User: One loop aspartate on my target is touched by both chains of an antibody Fv. The target is a quinolinate phosphoribosyl transferase C-terminal domain-containing protein from Gammaproteobacteria, possibly just one domain.

Target sequence: MIIKTLLYNKINLEADNYAQFEQMYMAEPDIIQLDKWSLEDVKKALDLLQLKQKDILLSVAGGVNKDNVSDYAKLGIRLFITSAPYYAPPEDIKVVIEKI

Starting Fv: VH: QVQLTESGPGLVAPSQSLSITCTVSGFSLTKYEIHWVRQPPGKGLEWLVVIEPDGDTDYNSALKSRLSISKDNSKSQVFLKMNSLQTDDTAMYYCARNLTMKYWGQGTTLTVSS VL: DIELTQSPATLSVTPGDSVSLSCRASQSVDINLHWYQQKSHESPRLLIKYAFFLLSGIPSRFSGSGSGTDFTLSINSVETEDFGMYFCQQSLQLPFTFGGGTKLEIK

The predicted pose of the binder on its target:
Amino acid sequence: MIIKTLLYNKINLEADNYAQFEQMYMAEPDIIQLDKWSLEDVKKALDLLQLKQKDILLSVAGGVNKDNVSDYAKLGIRLFITSAPYYAPPEDIKVVIEKI
Amino acid sequence: QVQLTESGPGLVAPSQSLSITCTVSGFSLTKYEIHWVRQPPGKGLEWLVVIEPDGDTDYNSALKSRLSISKDNSKSQVFLKMNSLQTDDTAMYYCARNLTMKYWGQGTTLTVSS
Amino acid sequence: DIELTQSPATLSVTPGDSVSLSCRASQSVDINLHWYQQKSHESPRLLIKYAFFLLSGIPSRFSGSGSGTDFTLSINSVETEDFGMYFCQQSLQLPFTFGGGTKLEIK
């Protein structure tokens, strides 16, 4: 357990939906975590960041599994957050397991 | 648009105290932390301290007894103070924004010499 | 403190060569490892954050890889503007620390 040694840790902001993301991205946080987002909304966010040239790393959390991880990866997501280690991702995809 | 600028005395005698100011523009100190990092001539980078949006601070423990940091949010200024200066405190002093330091000031040189 | 060891200390290369710079952490930093370039008389410039994320405006010949304790910055076909110092930095725990640097110089 490393919670007490973490400062500014892995996630700056968490967005529950696209509307929250739109309020956040102009501030250019280091990471925005997309919690339980659809593939369509993830693509929309990635496209917006590319258009606006914002250096924000998007991570996806919630509902990601071995069956759908490649769909998010095809969009360009390379960081996934899960509370349980239940799969081995492809080599170029990073998975971070965090205690709640 | 995001800009940080350091200013300080340049030359200081040993045992004296230093105050360096980081003036920021294009963002609010109520929303972003500021780090101080120094670099002795020809050497690497040493992280010194951070001040968070809410005013909380964390210091490099090796220097904590001699450092203090404060800020004035309304003036967009962050202040670094260092006591009991020695010649090995001679360095370029930078302020930077964010945990991953994308935005840096140009630095201000401090020379500690008799 | 988490110590970052960069190797080699100096890389002498000819423009067009491809190179890899190493950063090793004394304990796992997960992906909390960032790469900076510093040219003479300039502030450090962030190239890559979180091991692999290339910042906008940085040439695509730069890439980063690794996690845990072993990290690599790769430059495919070095250009003359790439010569200078390269530093890694961890942000997992206080105090934040930098590696000692790798000097990339013309052979």
């Amino acid at each position: 357990m490393i919670i007490k040694t973490l400062l500014y840790n892995k996630i700056n902001l968490e967005a529950d939906n696209y509307a929250q993301f739109e309020q956040m991205y102009m501030a250019e946080p280091d990471i925005i975590q997309l919690d339980k987002w659809s593939l369509e909304d993830v693509k929309k966010a990635l496209d917006l960041l590319q258009l606006k040239q914002k250096d924000i790393l998007l991570s996806v959390a919630g509902g990601v599994n071995k069956d759908n991880v490649s769909d998010y990866a095809k969009l360009g997501i390379r960081l996934f957050i899960t509370s349980a280690p239940y799969y081995a991702p492809p080599e170029d995809i990073k998975v971070v397991i965090e205690k709640i | 648009q995001v800009q940080l600028t350091e200013s300080g005395p340049g030359l200081v005698a040993p045992s004296q105290s230093l105050s360096i100011t980081c003036t920021v523009s294009g963002f609010s100190l109520t929303k972003y932390e500021i780090h101080w990092v120094r670099q002795p001539p020809g050497k690497g980078l040493e992280w010194l301290v951070v001040i968070e949006p809410d005013g909380d601070t964390d210091y490099n423990s090796a220097l904590k007894s001699r450092l203090s940091i404060s800020k004035d949010n309304s003036k967009s200024q962050v202040f670094l103070k260092m006591n009991s200066l020695q010649t090995d405190d001679t360095a370029m002093y930078y302020c930077a924004r964010n945990l991953t330091m994308k935005y840096w000031g140009q630095g201000t040189t401090l020379t500690v010499s008799s | 403190d988490i110590e970052l060891t960069q190797s080699p200390a100096t890389l002498s290369v000819t423009p067009g060569d491809s190179v890899s710079l190493s950063c090793r952490a004394s304990q796992s930093v997960d992906i909390n490892l960032h790469w900076y370039q510093q040219k003479s008389h300039e502030s450090p410039r962030l190239l890559i954050k979180y091991a692999f994320f290339l910042l906008s405006g940085i040439p695509s010949r730069f890439s980063g890889s690794g996690s845990g304790t072993d990290f690599t910055l790769s430059i495919n076909s070095v250009e003359t503007e790439d010569f200078g110092m390269y530093f890694c930095q961890q942000s997992l725990q206080l105090p934040f620390t930098f590696g000692g640097g790798t000097k990339l110089e013309i052979k």

How do they meet?

Model: That aspartate, Asp30, contacts VH Thr100, VL Lys49 and VL Tyr50. VL CDR2 covers Asp55 to Leu57, and both chains reach helical Tyr8. Numbering is sequential along each chain, and residues without VH or VL are the target's. All structures and outcomes here are computed predictions, not measurements.

User: Characterise the effect of VH p.Tyr32His/p.Leu99Asn with VL p.Leu92Met/p.Leu94Ser.

Model: Neutral: predicted binding is about the same. The pose shifts, VH His32 and VH Asn99 only graze Ala27 and Tyr8, which their predecessors packed against, and VL Ser94 loses Leu7. These contacts seem dispensable. The starting design remains the current lead.

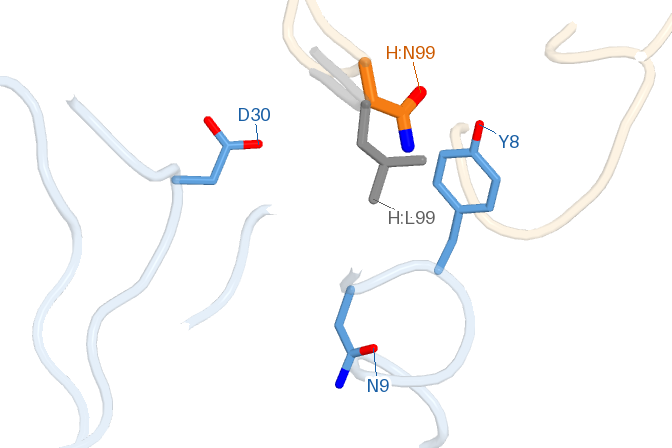
VH p.Leu99Asn near Tyr8, Asn9 and Asp30, with the old side chain gray, the new orange and target residues blue. In every panel, a dashed line is a polar contact in that particular model; the text goes by what most predictions agree on, which may be fewer bonds.

User: Before I order VH p.Arg97Leu with VL p.Phe52Tyr/p.Leu55Glu/p.Leu94Phe, does it hurt binding?

Model: Yes, predicted binding suffers badly, and no reliable pose emerges. VL Leu55 lies against Asp55, so glutamate there may be repelled. VL Phe52 packs on Leu57, Arg78 and Lys94, where an added hydroxyl might not fit.

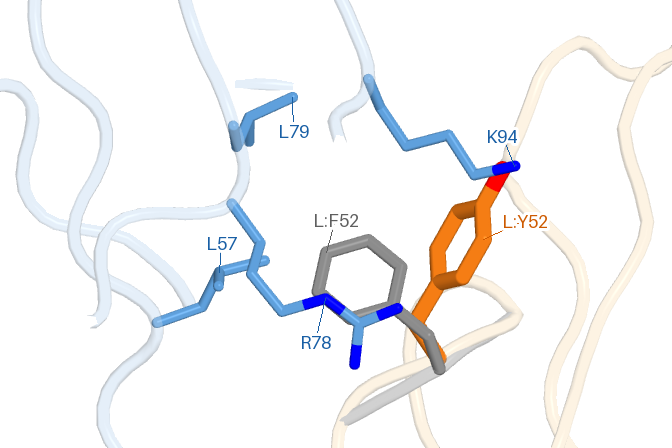
VL p.Phe52Tyr laid onto the earlier pose, beside Leu57, Arg78, Leu79 and Lys94.

User: Does VH p.Glu33Thr/p.Val50Leu with VL p.Asn32Thr/p.Phe53Ala weaken or strengthen the grip?

Model: It weakens the predicted grip. VL Phe53 in CDR2 covers Asp55, Ile56 and Leu57, whereas alanine just brushes Leu57. The shifted pose also separates VH position 50 from Tyr8 and VL Leu94 from Leu7. Lost packing is a plausible cause.

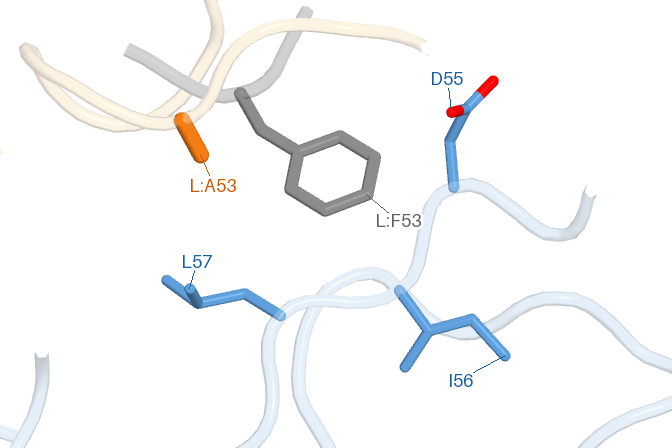
VL p.Phe53Ala beside Asp55, Ile56 and Leu57.

User: Would it bind better or worse after VL p.Ile31Leu/p.Phe52Tyr/p.Phe53Val/p.Gln93Asn?

Model: Much worse, by prediction, with no dependable pose. The replacements disturb VL Ile31, which packs on Leu79 and Lys94, and both phenylalanines over Leu57. VL Tyr52 appears in another poor variant, though never alone.

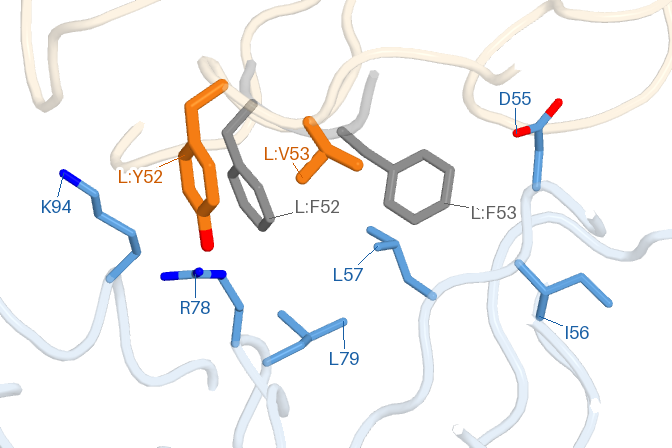
VL p.Phe52Tyr/p.Phe53Val near Asp55, Ile56, Leu57 and Arg78.

User: What is the effect of VH p.Leu99Phe/p.Thr100Ser with VL p.Lys49Asp/p.Leu92Asn?

Model: Strongly unfavourable: predicted binding drops and the pose is uncertain. Framework residue VL Lys49 forms a salt bridge with Asp30 and a hydrogen bond to the Asp55 backbone. Aspartate would put negative charge between two acids, making it a likelier culprit than VH Ser100, which retains a hydroxyl for Asp30.

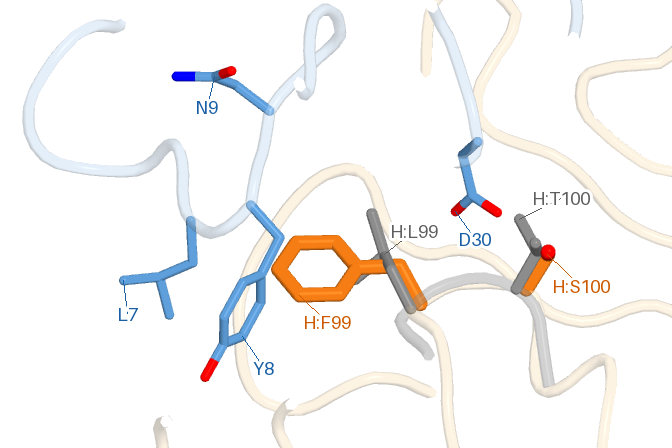
VH p.Leu99Phe/p.Thr100Ser laid onto the earlier pose, near Tyr8, Asn9 and Asp30.

User: Would VL p.Asp30Met/p.Ile31Val/p.Tyr50Phe/p.Leu92Val hurt binding?

Model: Yes, binding is predicted to suffer. VL Phe50 keeps the tyrosine's packing on Asp30, Ile31 and Leu57. As the pose shifts, VL Val31 trades Leu79 and Lys94 for Val96, VL Met30 gains Glu98, and VL Leu94 leaves Leu7. These exchanges don't clearly explain the decline.

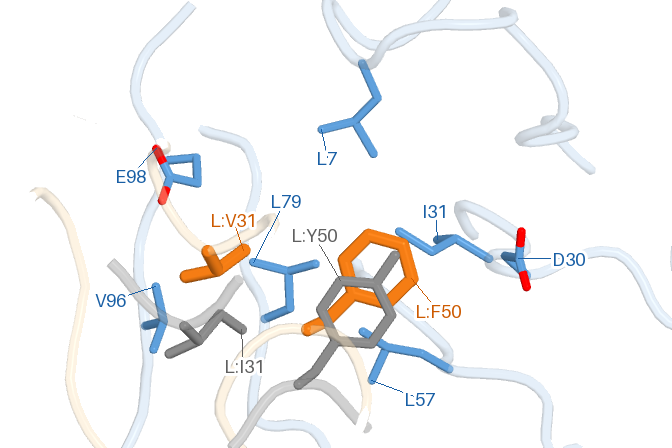
VL p.Ile31Val/p.Tyr50Phe near Asp30, Ile31, Leu57, Leu79 and Val96.

User: Is the grip weaker or stronger with VH p.Tyr103Arg and VL p.Asp30Tyr/p.Asn32His/p.Leu92Asp?

Model: Neither, the modelled grip is essentially unchanged. In CDR3, VH Arg103 turns a hydrogen bond with Glu28 into a salt bridge, but VH Leu99 slips off Tyr8, perhaps offsetting it. VL Tyr30 and VL His32 merely skim Glu98. The current lead stays.

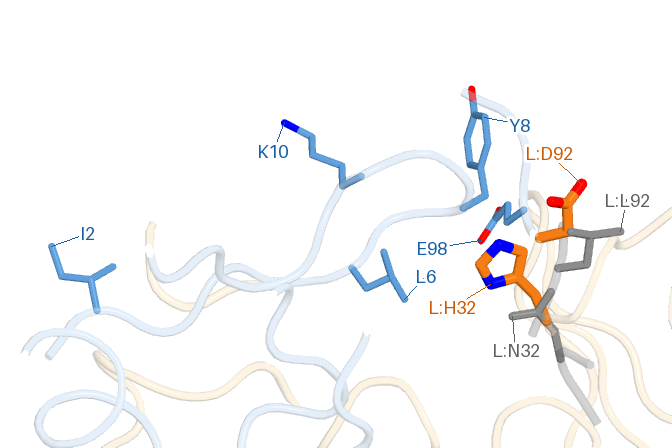
VL p.Asn32His/p.Leu92Asp near Leu6, Tyr8, Lys10 and Glu98.

User: Better or worse after VH p.Leu99Pro with VL p.Phe53Gln/p.Leu92Phe/p.Leu94Tyr?

Model: Far worse, the prediction says. VL Gln53 hydrogen-bonds to the Ile56 backbone and still meets Leu57, but loses the ring's packing on Asp55 and Ile56. Contacts from VH position 99 to Tyr8 and VL position 94 to Leu7 also vanish as the pose moves. One hydrogen bond apparently cannot compensate.

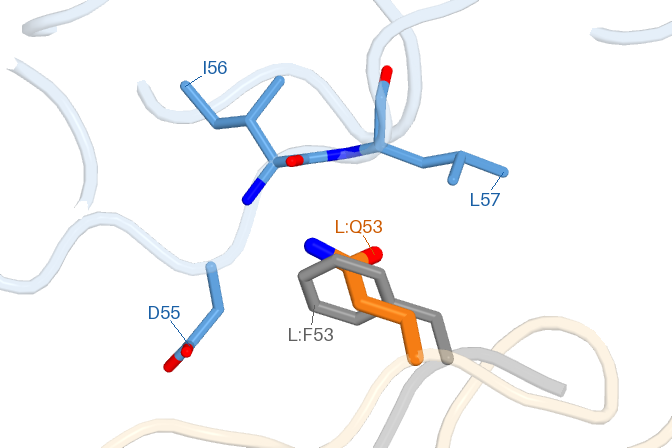
VL p.Phe53Gln beside Asp55, Ile56 and Leu57.

User: Characterise VH p.Leu99Pro with VL p.Phe53Tyr/p.Ser56Tyr.

Model: Favourable: predicted binding improves, and this becomes the current lead. VL Tyr53 preserves the ring's packing and adds hydrogen bonds to the Lys54 and Ile56 backbone. VL Tyr56 gives up serine's side-chain bond to Asp55, keeps the backbone one, and packs on Gln53 and Asp55. VH Pro99 meets Tyr8 and Ile11, while packing on Ala27 and Leu7 is lost. Since the preceding variant shares the proline, the tyrosines are likelier contributors, though neither is isolated.

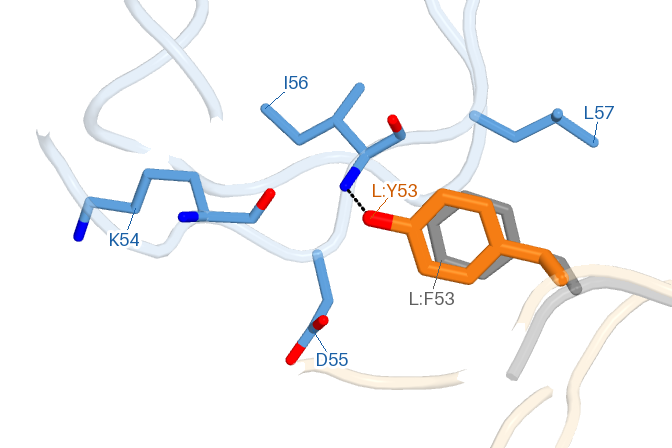
VL p.Phe53Tyr beside Lys54, Asp55, Ile56 and Leu57.

User: Does adding VH p.Tyr32His/p.Thr100Ser with VL p.Leu92Val/p.Phe96His hurt?

Model: No, it is predicted to help, and all four carry forward into the current lead. VH His32 packs on Ala27 in place of a backbone hydrogen bond, and VH Ser100 keeps the bond to Asp30. In the shifted pose, VL Tyr53 bonds to Asp55 and VH Lys102 packs on Glu28. However, VL His96 and VH Pro99 lose Tyr8, and the VL Lys49 salt bridge goes, so the contacts only partly explain the gain.

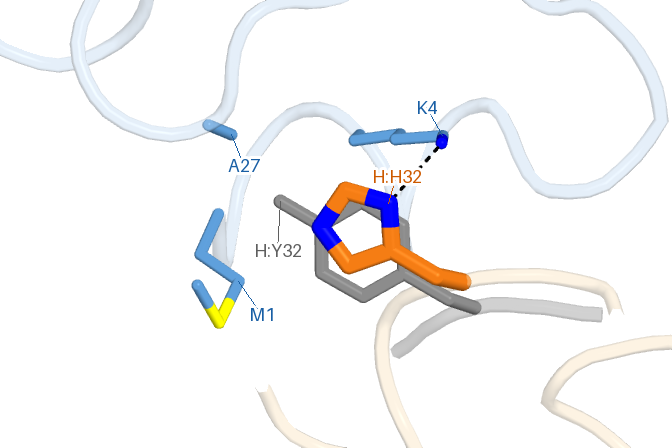
VH p.Tyr32His near Met1, Lys4 and Ala27.

User: Does VL p.Asp30Leu/p.Tyr50Gln/p.Tyr53Arg/p.Leu55Lys weaken or strengthen the grip?

Model: It greatly weakens the predicted grip, leaving no trustworthy pose. In the current lead, VL Tyr50 and VL Tyr53 bond to Asp30 and Asp55 respectively, and both pack on Leu57. Positive charges might suit those acids, but flexible polar chains probably cannot replace the rings.

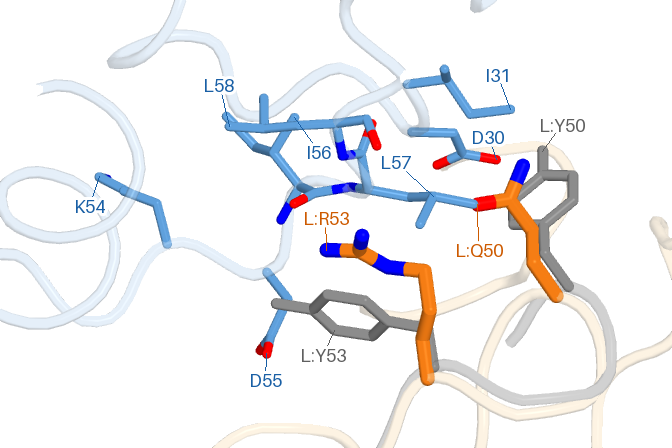
VL p.Tyr50Gln/p.Tyr53Arg laid onto the earlier pose, near Asp30, Ile31, Asp55 and Leu57.

User: Would binding be better or worse with VH p.Ser100His and VL p.Tyr50Lys/p.Tyr53Asp/p.Tyr56Glu?

Model: Far worse in the prediction, without a settled pose. Three packing tyrosines disappear, and two become acids beside Asp55, probably adding repulsion. VH His100 also replaces the small hydroxyl that bonds to Asp30.

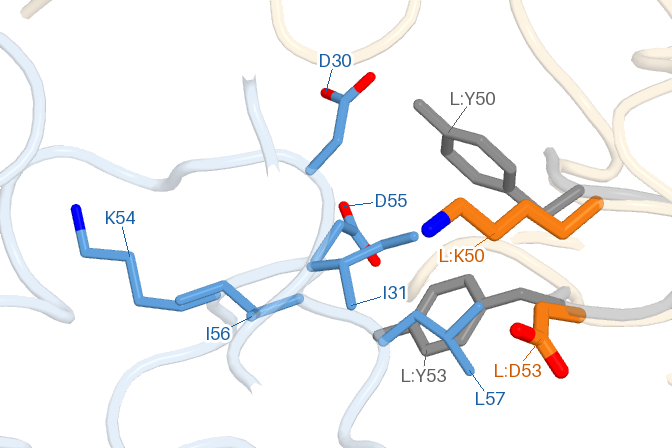
VL p.Tyr50Lys/p.Tyr53Asp laid onto the earlier pose, near Asp30, Ile31, Asp55 and Leu57.

User: What effect does VH p.Ser100Ile/p.Lys102Arg with VL p.Tyr50Phe have?

Model: Very unfavourable: predicted binding falls sharply, and no pose is reliable. The VH Ser100 and VL Tyr50 hydroxyls both bond to Asp30, so removing them may leave its charge poorly satisfied. Arginine keeps the charge of VH Lys102, which bridges Glu28 and Asp55, but might fit differently.

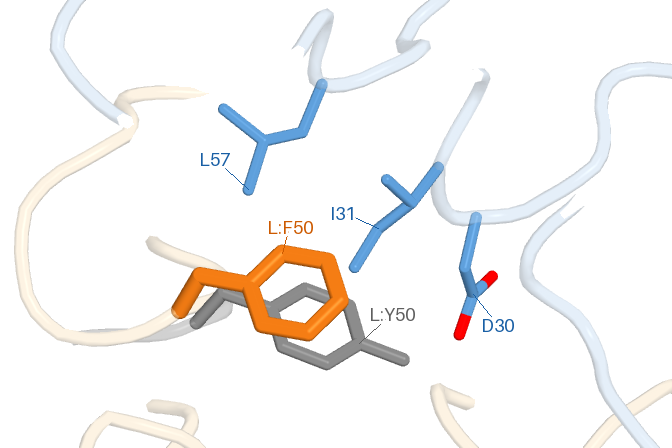
VL p.Tyr50Phe laid onto the earlier pose, beside Asp30, Ile31 and Leu57.

User: Before I order VH p.Lys31Trp with VL p.Tyr50Met/p.Leu55Lys/p.Tyr56Lys, would binding suffer?

Model: Yes, severely by prediction, with the pose unresolved. Methionine cannot reproduce the bond from VL Tyr50 to Asp30, and lysine probably cannot match the broad packing of VL Tyr56 on Leu49, Gln50 and Gln53 to Asp55. Extra positive charge near Asp55 doesn't appear to compensate.

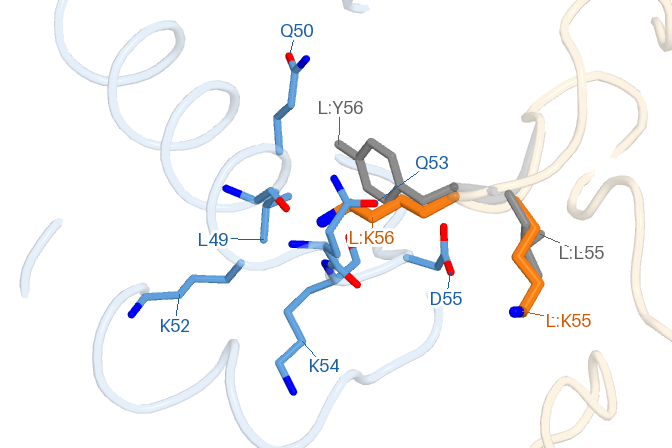
VL p.Leu55Lys/p.Tyr56Lys laid onto the earlier pose, near Leu49, Gln53, Lys54 and Asp55.

User: Does VH p.Lys31Ile/p.Met101Leu with VL p.Asn32Tyr/p.Ser91Thr weaken or strengthen the grip?

Model: It strengthens the predicted grip and becomes the current lead. None of the old side chains holds a steady contact. Now VL Tyr32 in CDR1 packs on Ile11, and VH Ile31 brushes Tyr8 and Ala27. The pose shifts, VH Asn98 bonds to the Glu28 backbone and VH Pro99 packs on Asp30. These gains may outweigh lost packing on Lys94 and Leu49, and VL Asp30 nearing like-charged Glu98.

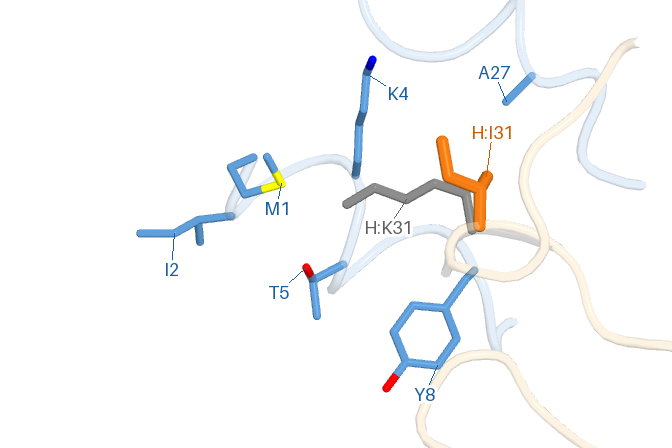
VH p.Lys31Ile near Thr5, Tyr8 and Ala27.

User: Which design is best overall?

Model: That one, which has a confidently modelled interface and is predicted to bind far better than the start.

Its sequences: VH: QVQLTESGPGLVAPSQSLSITCTVSGFSLTIHEIHWVRQPPGKGLEWLVVIEPDGDTDYNSALKSRLSISKDNSKSQVFLKMNSLQTDDTAMYYCARNPSLKYWGQGTTLTVSS VL: DIELTQSPATLSVTPGDSVSLSCRASQSVDIYLHWYQQKSHESPRLLIKYAFYLLYGIPSRFSGSGSGTDFTLSINSVETEDFGMYFCQQTVQLPHTFGGGTKLEIK

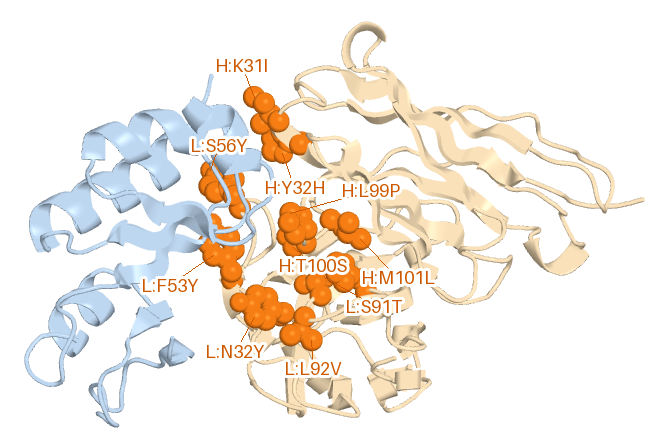
The whole final complex, with the target pale blue, the binder pale orange and side chains differing from the start as orange spheres.

User: What does this target want from a binder?

Model: The predictions favor polar partners for its acids and rings over its hydrophobic strands. Asp30 takes a small hydroxyl at VH 100, tyrosine at VL 50 and lysine at VL 49. VH Lys102 bridges Glu28 and Asp55. Tyrosines at VL 53 and VL 56 combine packing and hydrogen bonds along the Gln53 to Ile56 loop. VL Phe52 and VL Ile31 cover Leu57, Leu79 and Val96, and VL Tyr32 reaches Ile11. Contacts with Leu7 and Tyr8 look more negotiable.

The predictions disfavor acids facing Asp30 or Asp55, bulky residues at VH 100, losing the VL Tyr50 hydroxyl, and swapping VL CDR2 rings for small or flexible side chains. Every variant combines replacements, so these individual preferences remain inferences.